Nanobody variants against an archaeal DUF2283 protein

The only tryptophan in the target, a DUF2283 domain-containing protein from Archaea, lay on a strand within the site examined here, amid a surface rich in glutamates. The binder was a 125-residue nanobody. All structures and binding outcomes were computed, and none was measured.

Target sequence: MEKKIILVHNKEMETLDIWFDDPQEEYVCEEVGEEIILKKSKEGKVIGIEVLYFTGKDIPLEFKAIAKSKV

Starting nanobody: QVQLQESGGGLVQAGGSLRLSCAASGHTDSIKYMGWFRQAPGKEREFVGAIHWSRDKTSYADSVKDRFTISRDNAKNTVYLEMNNLKPEDTAVYYCAALSYLLYTLSDPNEYNYWGQGTQVTVSS

The two are predicted to dock like this:
């Protein structure tokens, strides 16, 4: 099964969900401060985050990956 | 597992008001949204509205906007549907539903993992 990073922007609810793992594994939502909800699996791993009060308009998405340096 | 129990349905005259309740029990720490749907005889289940569990942010179907209000009491794990200025067209079985994550749209019943048994609302002319 191919893993992927999933972004879900709900403009009406003003939220941005970012998933690093399968959303079906979500077990607990944990609020951090007033702007972030952590999505945790049953094992306690953070598998996603929800950004509250996300009122951004059509902002271009940019994804950058930095390769590990040889040491 | 989440269990949902609706209450507060009944018979009301047109122009009247009614308040429905939906109590959630079980593993409620995973709930992100609670939604209300309705189904009239011979029709498909229709989205009424939804509320974000953490923020009091709501979304409503156009047909009920400004007449219906969804609220929550997280201390009681309960959401409410306050229906005002009721019309005969609002006659239906009303269902409470819960979802843990959203990938498409709040109005799609397939997004919701848990459903109550429904409560009948009848609006007489």

Residues were numbered sequentially along each chain, without an antibody numbering scheme. Every change was made in the nanobody, and each candidate was compared with the parent, meaning the best design up to that point.

1. Asp29→Phe in CDR1 and Lys57→Met in CDR2 together sent predicted affinity sharply down. In the parent, Asp29 made a backbone-to-backbone hydrogen bond with target Cys29, while Lys57 lay against target Met13 and Glu14 and formed a salt bridge with the latter. The candidate could not be placed reliably on the target, so its contacts were unknown and neither change could be singled out. The starting design remained the parent.

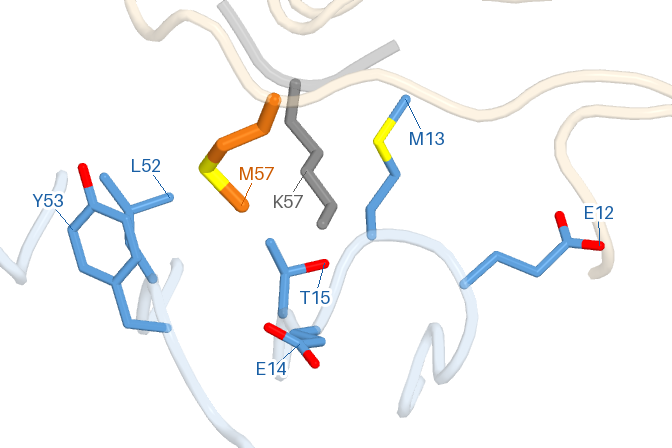
Lys57→Met near target Met13 and Glu14, with the old side chain in gray, the new one in orange and target residues in blue. Throughout, dashed lines are the polar contacts of just the one model drawn; the description keeps to bonds found in a majority of the models.

2. With Asp29→Asn and, in CDR2, Thr58→Ala, the candidate ranked better and became the parent. Asn29 kept the backbone bond to target Cys29. Thr58 had only grazed target Glu12 and Met13, Ala58 grazed just Met13, and the salt bridge from binder Lys57 to target Glu14 disappeared. These contacts did not explain the gain. Removing a negative charge near an acidic surface may have helped, but the changes were not tested separately.

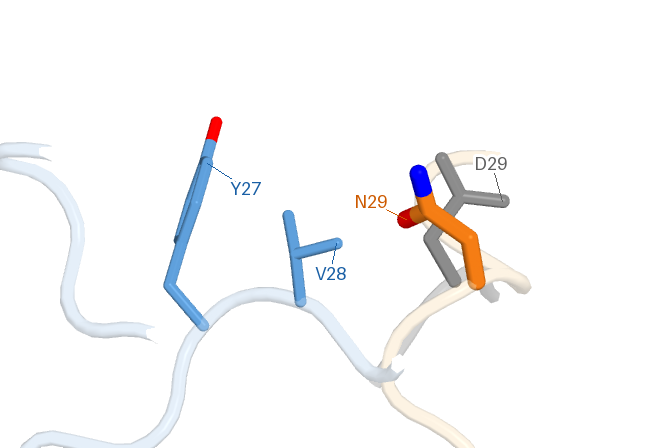
Asp29→Asn beside target Tyr27 and Val28.

3. Ser100→Arg in CDR3 raised predicted affinity. The serine had scarcely reached target Glu26 and Lys39. Arginine lay against Glu26, formed a salt bridge with it and hydrogen-bonded to the backbone of target Gln24 and Glu26. Its length and positively charged, donor-rich tip probably suited this cluster of oxygen atoms. Arg100 was carried forward.

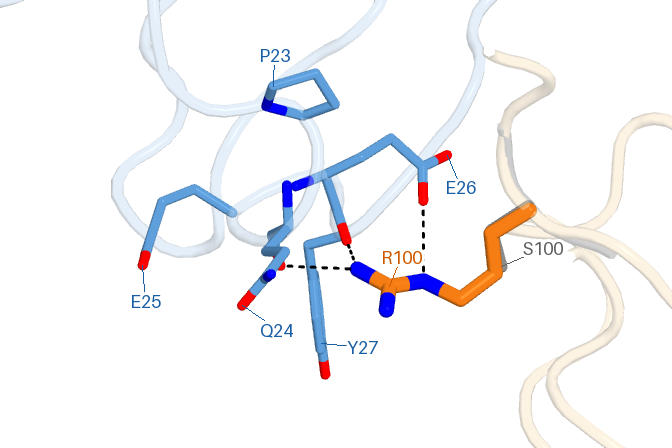
Ser100→Arg beside target Gln24, Glu25 and Glu26.

4. Asn29→Arg left the ranking about where it was. The backbone bond to target Cys29 persisted, while the packing against target Val28 that Asn29 showed in this parent was lost. A main-chain bond needs no particular side chain, and the added positive charge found no partner, which may explain the indifference. Asn29 stayed.

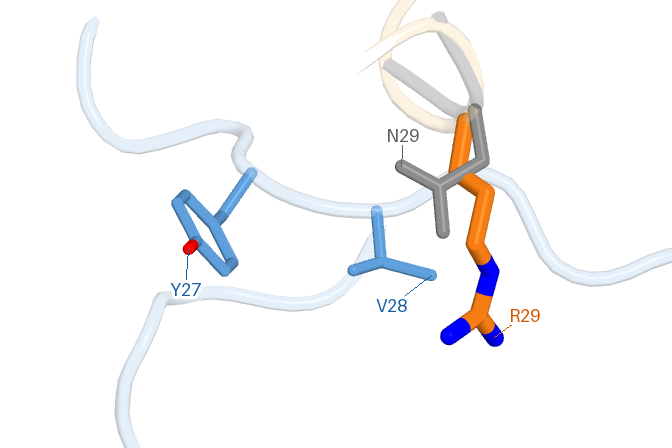
Asn29→Arg next to target Tyr27 and Val28.

5. Predicted affinity fell with Ser30→Asn in CDR1 and Leu102→Val in CDR3. Ser30 had rested on target Tyr27. Asn30 packed against target Glu26, Tyr27 and Val28, hydrogen-bonding to Glu26 and the Tyr27 backbone. Val102, like the leucine, only brushed target Val8, Asn10 and Asp17, and binder Ser59 gained packing on target Glu12. The richer contacts did not account for the decline, and both changes were dropped.

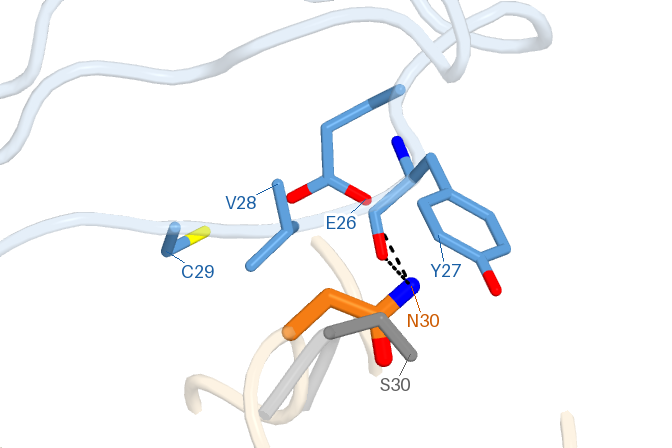
Ser30→Asn along target Glu26, Tyr27, Val28 and Cys29.

6. The Arg100→Tyr candidate ranked worse. Tyrosine made only glancing contact with target Glu26, giving up the salt bridge and the hydrogen bonds to the Gln24 and Glu26 backbone. Binder Ser30 picked up bonds to the backbone of target Tyr27 and Val28, apparently without compensating. Together with the serine result, this suggested that arginine's charge and hydrogen bonding mattered more than bulk. Arg100 was retained.

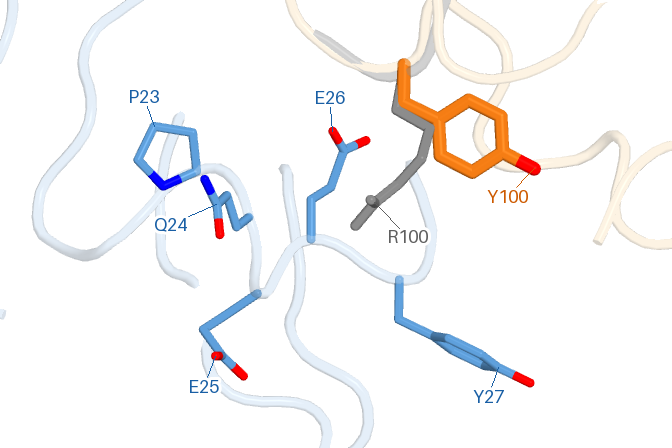
Arg100→Tyr near target Gln24 and Glu26.

7. Ser54→Pro in CDR2 lowered predicted affinity. The serine's hydrogen bond to target Glu31 gave way to proline packing on target Ile37, and binder Tyr33 gained a hydrogen bond to target Asn10. Proline has no donor to offer a carboxylate and also restricts the backbone, and either property could have caused the loss. The parent kept Ser54.

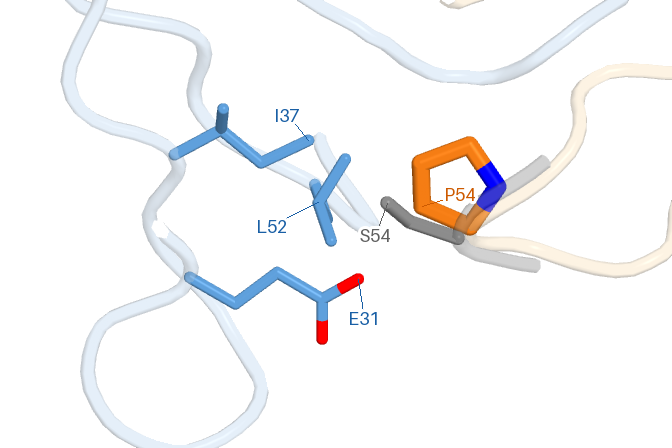
Ser54→Pro near target Glu31, Ile37 and Leu52.

8. Pairing Ser30→Asn with Leu106→Tyr in CDR3 gave a worse-ranked candidate. This time Asn30 merely skimmed target Glu26 through Cys29, without the serine's packing on Tyr27. Tyr106 preserved the leucine's contact with target Met13 and added a hydrogen bond to target Glu12. Asn30 had now appeared in two poorer candidates, which cast suspicion on it, though it was never tested alone. Neither change was kept.

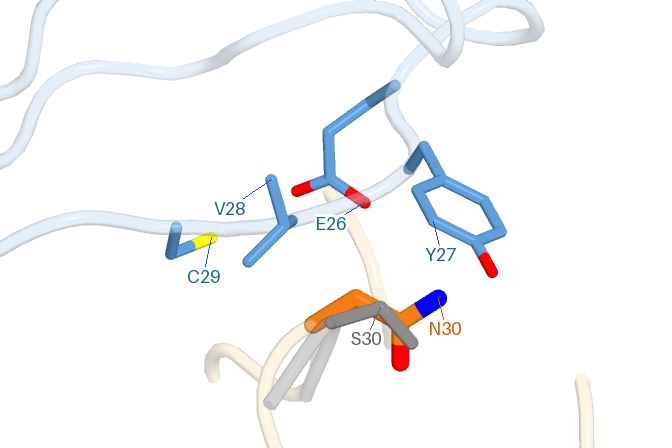
Ser30→Asn facing target Glu26, Tyr27, Val28 and Cys29.

9. After Tyr101→Lys in CDR3, predicted affinity dropped steeply. The tyrosine had packed against target Trp19, Pro23 and Gln24, where a strand and a short helix offered surfaces suited to a flat ring. With lysine there was no trustworthy model of the complex. A flexible, charged chain was probably a poor replacement on this patch, even in a generally acidic site. Tyr101 stayed.

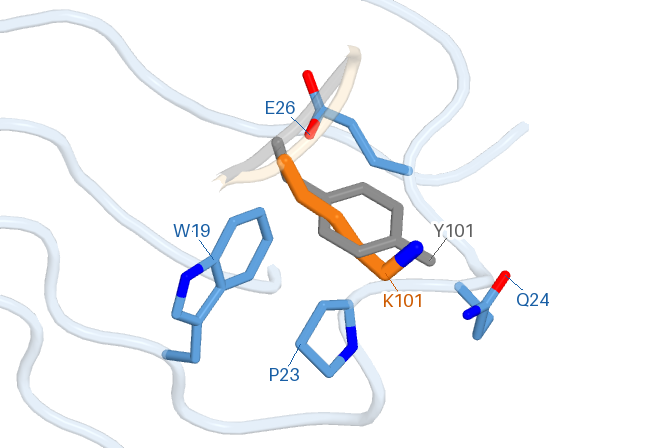
Tyr101→Lys by target Trp19, Pro23 and Gln24.

10. The Lys32→Gln candidate, changed in CDR1, ranked far better. Lys32 had formed salt bridges with target Asp17 and Glu50, but it also sat close to the positive charge of target Lys39. Glutamine hydrogen-bonded to both acids and kept the packing on Glu50. The neutral amide probably satisfied the carboxylates while avoiding repulsion from Lys39, and it may also have been less costly to shield from water. This candidate became the parent.

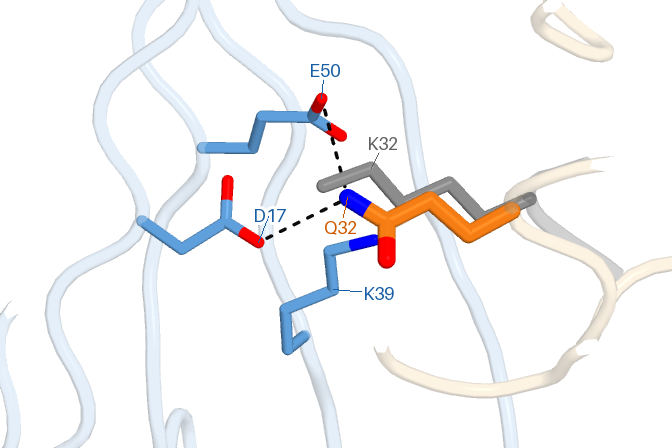
Lys32→Gln among target Asp17, Lys39 and Glu50.

11. Tyr101→Leu produced a large fall in predicted affinity. Leucine still packed on target Trp19 and Pro23 but no longer on Gln24. Binder Arg55 and Lys57 lost their packing on target Leu52 and Glu14, respectively, while Asn29 gained packing on target Val28 and Arg100 a hydrogen bond to target Gln24. Hydrophobicity alone seemed insufficient, and the tyrosine's breadth or reach was probably needed. The change was discarded.

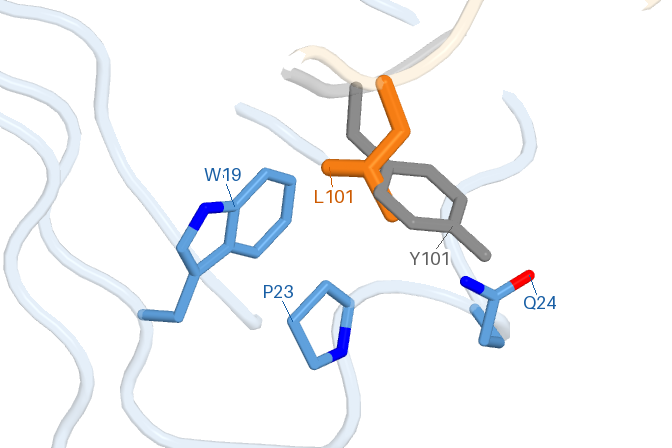
Tyr101→Leu against target Trp19, Pro23 and Gln24.

12. Combining Tyr33→Phe in CDR1 with Tyr101→Leu also ranked far worse than the parent. Phe33 packed on target Met13 as the tyrosine had, and Leu101 again missed target Gln24. Binder Arg100 lost its bond to the Gln24 backbone, although new contacts appeared elsewhere, including a salt bridge from binder Arg55 to target Glu14. Leu101 alone had caused a large decline, so little could be inferred about the Tyr33 hydroxyl. Both tyrosines were retained.

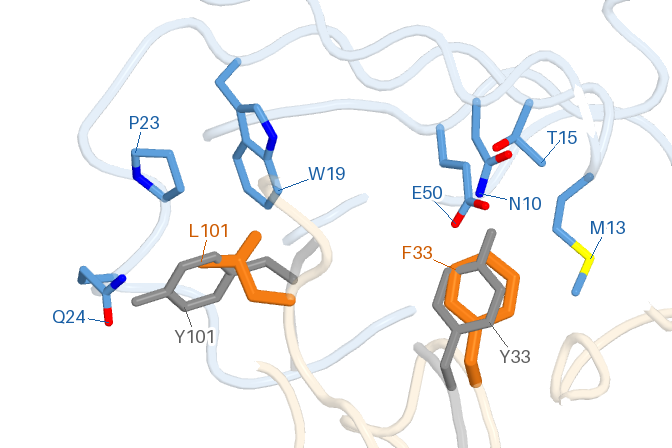
Tyr101→Leu and Tyr33→Phe, with target Trp19, Pro23, Gln24 and Met13.

13. Predicted affinity held roughly steady with Lys57→Gly. The lysine's packing on target Met13 and Glu14 shrank to a faint contact with Met13. Binder Leu106 also lost its packing on Met13, while Tyr33 gained a hydrogen bond to target Asn10. The lysine side chain appeared dispensable in this parent, so its loss alone was an unlikely explanation for candidate 1. With no gain, the parent was unchanged.

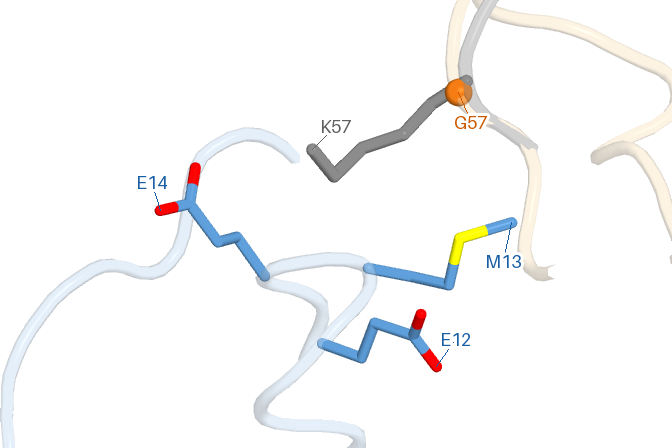
Lys57→Gly beside target Glu12, Met13 and Glu14.

14. Ile31→Trp and Gln32→Arg, both in CDR1, made the candidate rank worse. Ile31 had lightly touched target Cys29, and tryptophan found no lasting contact. Arg32 packed on target Cys29, Ile37 and Lys39 and formed a salt bridge with Glu50, but it lost the glutamine's bond to Asp17 and put a positive charge back beside Lys39. Packing by binder Arg55, Lys57 and Leu106 also diminished, with gains at Asn29, Tyr33 and Ser54. The result fitted the repulsion inferred for Lys32, although Trp31 could have contributed. Neither change was adopted.

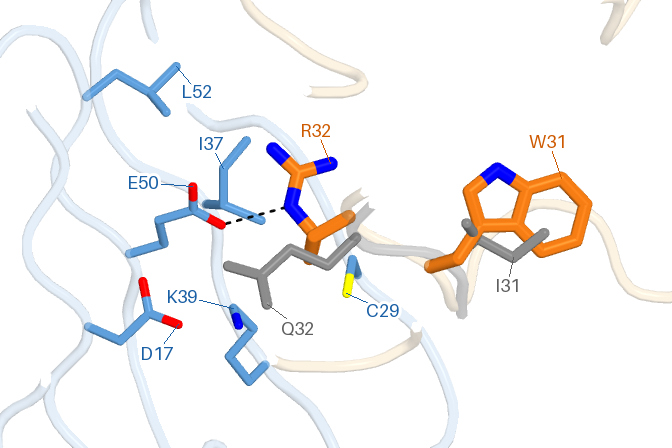
Gln32→Arg and Ile31→Trp near target Asp17, Cys29, Ile37, Lys39 and Glu50.

15. Arg55→Tyr in CDR2 made little difference to predicted affinity. Both residues packed on target Leu52 and Tyr53 and hydrogen-bonded to the Met13 backbone. Tyrosine added packing on target Thr15 and bonds to the Glu14 and Tyr53 backbone, without a clear benefit. Either large side chain seemed able to cover these loops, and Arg55 stayed.

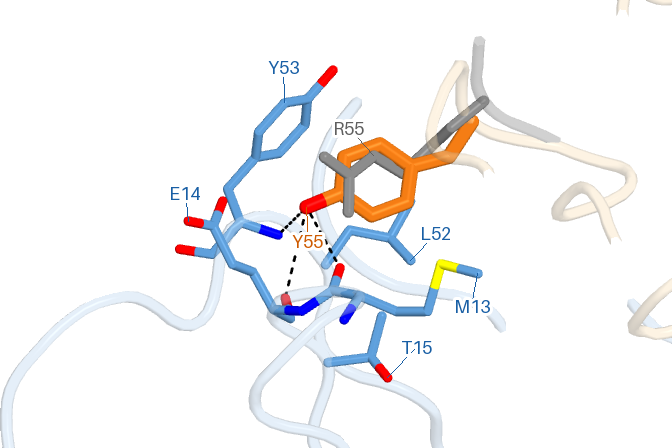
Arg55→Tyr among target Met13, Glu14, Thr15, Leu52 and Tyr53.

16. A candidate carrying Asn29→Leu and Ser30→Gly ranked level with the parent. Leu29 maintained the backbone bond to target Cys29. Ser30 only skimmed target Glu26, Tyr27 and Cys29 in this parent, and glycine did much the same, also brushing Val28. This supported the idea that the stretch bound mainly through its backbone. The changes were not carried forward.

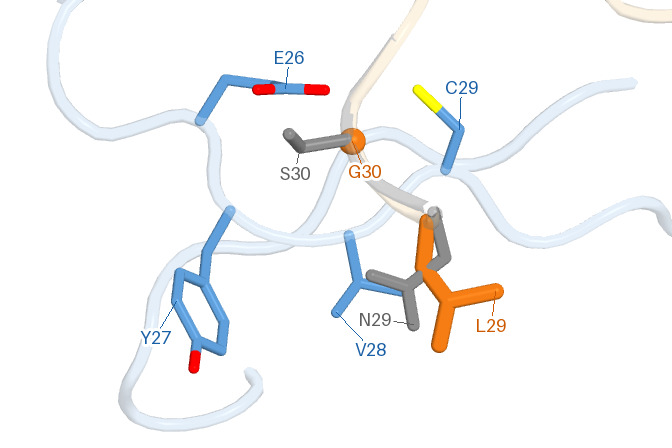
Asn29→Leu and Ser30→Gly alongside target Glu26, Tyr27, Val28 and Cys29.

17. With Ala58→Ser and Leu106→Gln, predicted affinity was essentially unchanged. Position 58 stayed in marginal contact with target Met13. Gln106 kept the leucine's packing on Met13 and added hydrogen bonds to target Asn10 and Glu12. Binder Tyr33 gained bonds to target Asn10 and Thr15, and Arg55 exchanged packing on target Leu52 for a salt bridge with Glu14, while Ser59 lost its bond to target Glu12. Gains and losses may have cancelled, and the parent stood.

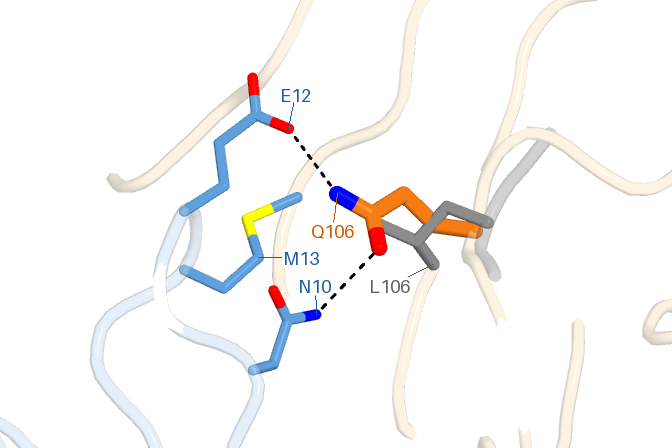
Leu106→Gln near target Asn10, Glu12 and Met13.

Candidate 10 was the best design overall, carrying Asp29→Asn, Lys32→Gln, Thr58→Ala and Ser100→Arg. It ranked far better than the start, and its interface was predicted with confidence.

Final nanobody: QVQLQESGGGLVQAGGSLRLSCAASGHTNSIQYMGWFRQAPGKEREFVGAIHWSRDKASYADSVKDRFTISRDNAKNTVYLEMNNLKPEDTAVYYCAALRYLLYTLSDPNEYNYWGQGTQVTVSS

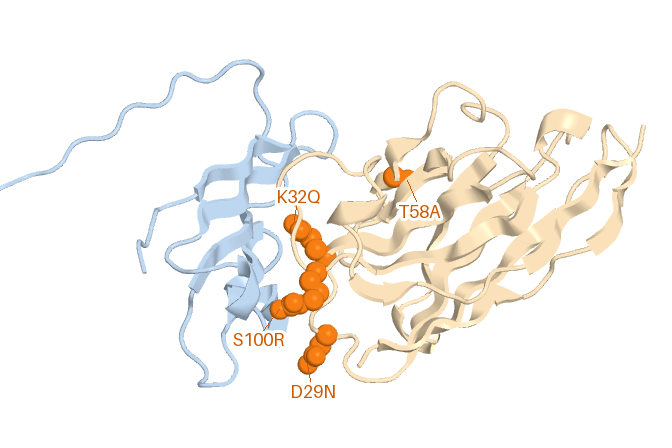
The whole final complex, with the target in pale blue, the nanobody in pale orange and the side chains that differ from the start as orange spheres.

The predictions favored three side chains most clearly: tyrosine at binder position 101 to cover target Trp19, Pro23 and Gln24; neutral glutamine at 32 to hydrogen-bond with target Asp17 and Glu50; and arginine at 100 to engage target Glu26 and the nearby backbone. Serine at 54, a donor to target Glu31, was preferred over proline. Binder His27, His52 and Ser59 hydrogen-bonded to the target's Tyr27 backbone, Glu50 and Glu12, respectively, but were never varied.

The models were more permissive elsewhere. Position 29 kept its backbone bond to target Cys29 with asparagine, arginine or leucine, position 55 accepted arginine or tyrosine, and position 57 tolerated glycine. Binder Tyr33 and Leu106 packed on target Met13, though their requirements were not isolated.

The predictions argued against lysine or leucine at 101, serine or tyrosine at 100, proline at 54, a positive charge at 32 beside target Lys39 and, less certainly, asparagine at 30. Despite the acidic surface, they favored positive charge only selectively, where it could reach a carboxylate without meeting a like charge, and extra contacts alone did not reliably raise predicted affinity.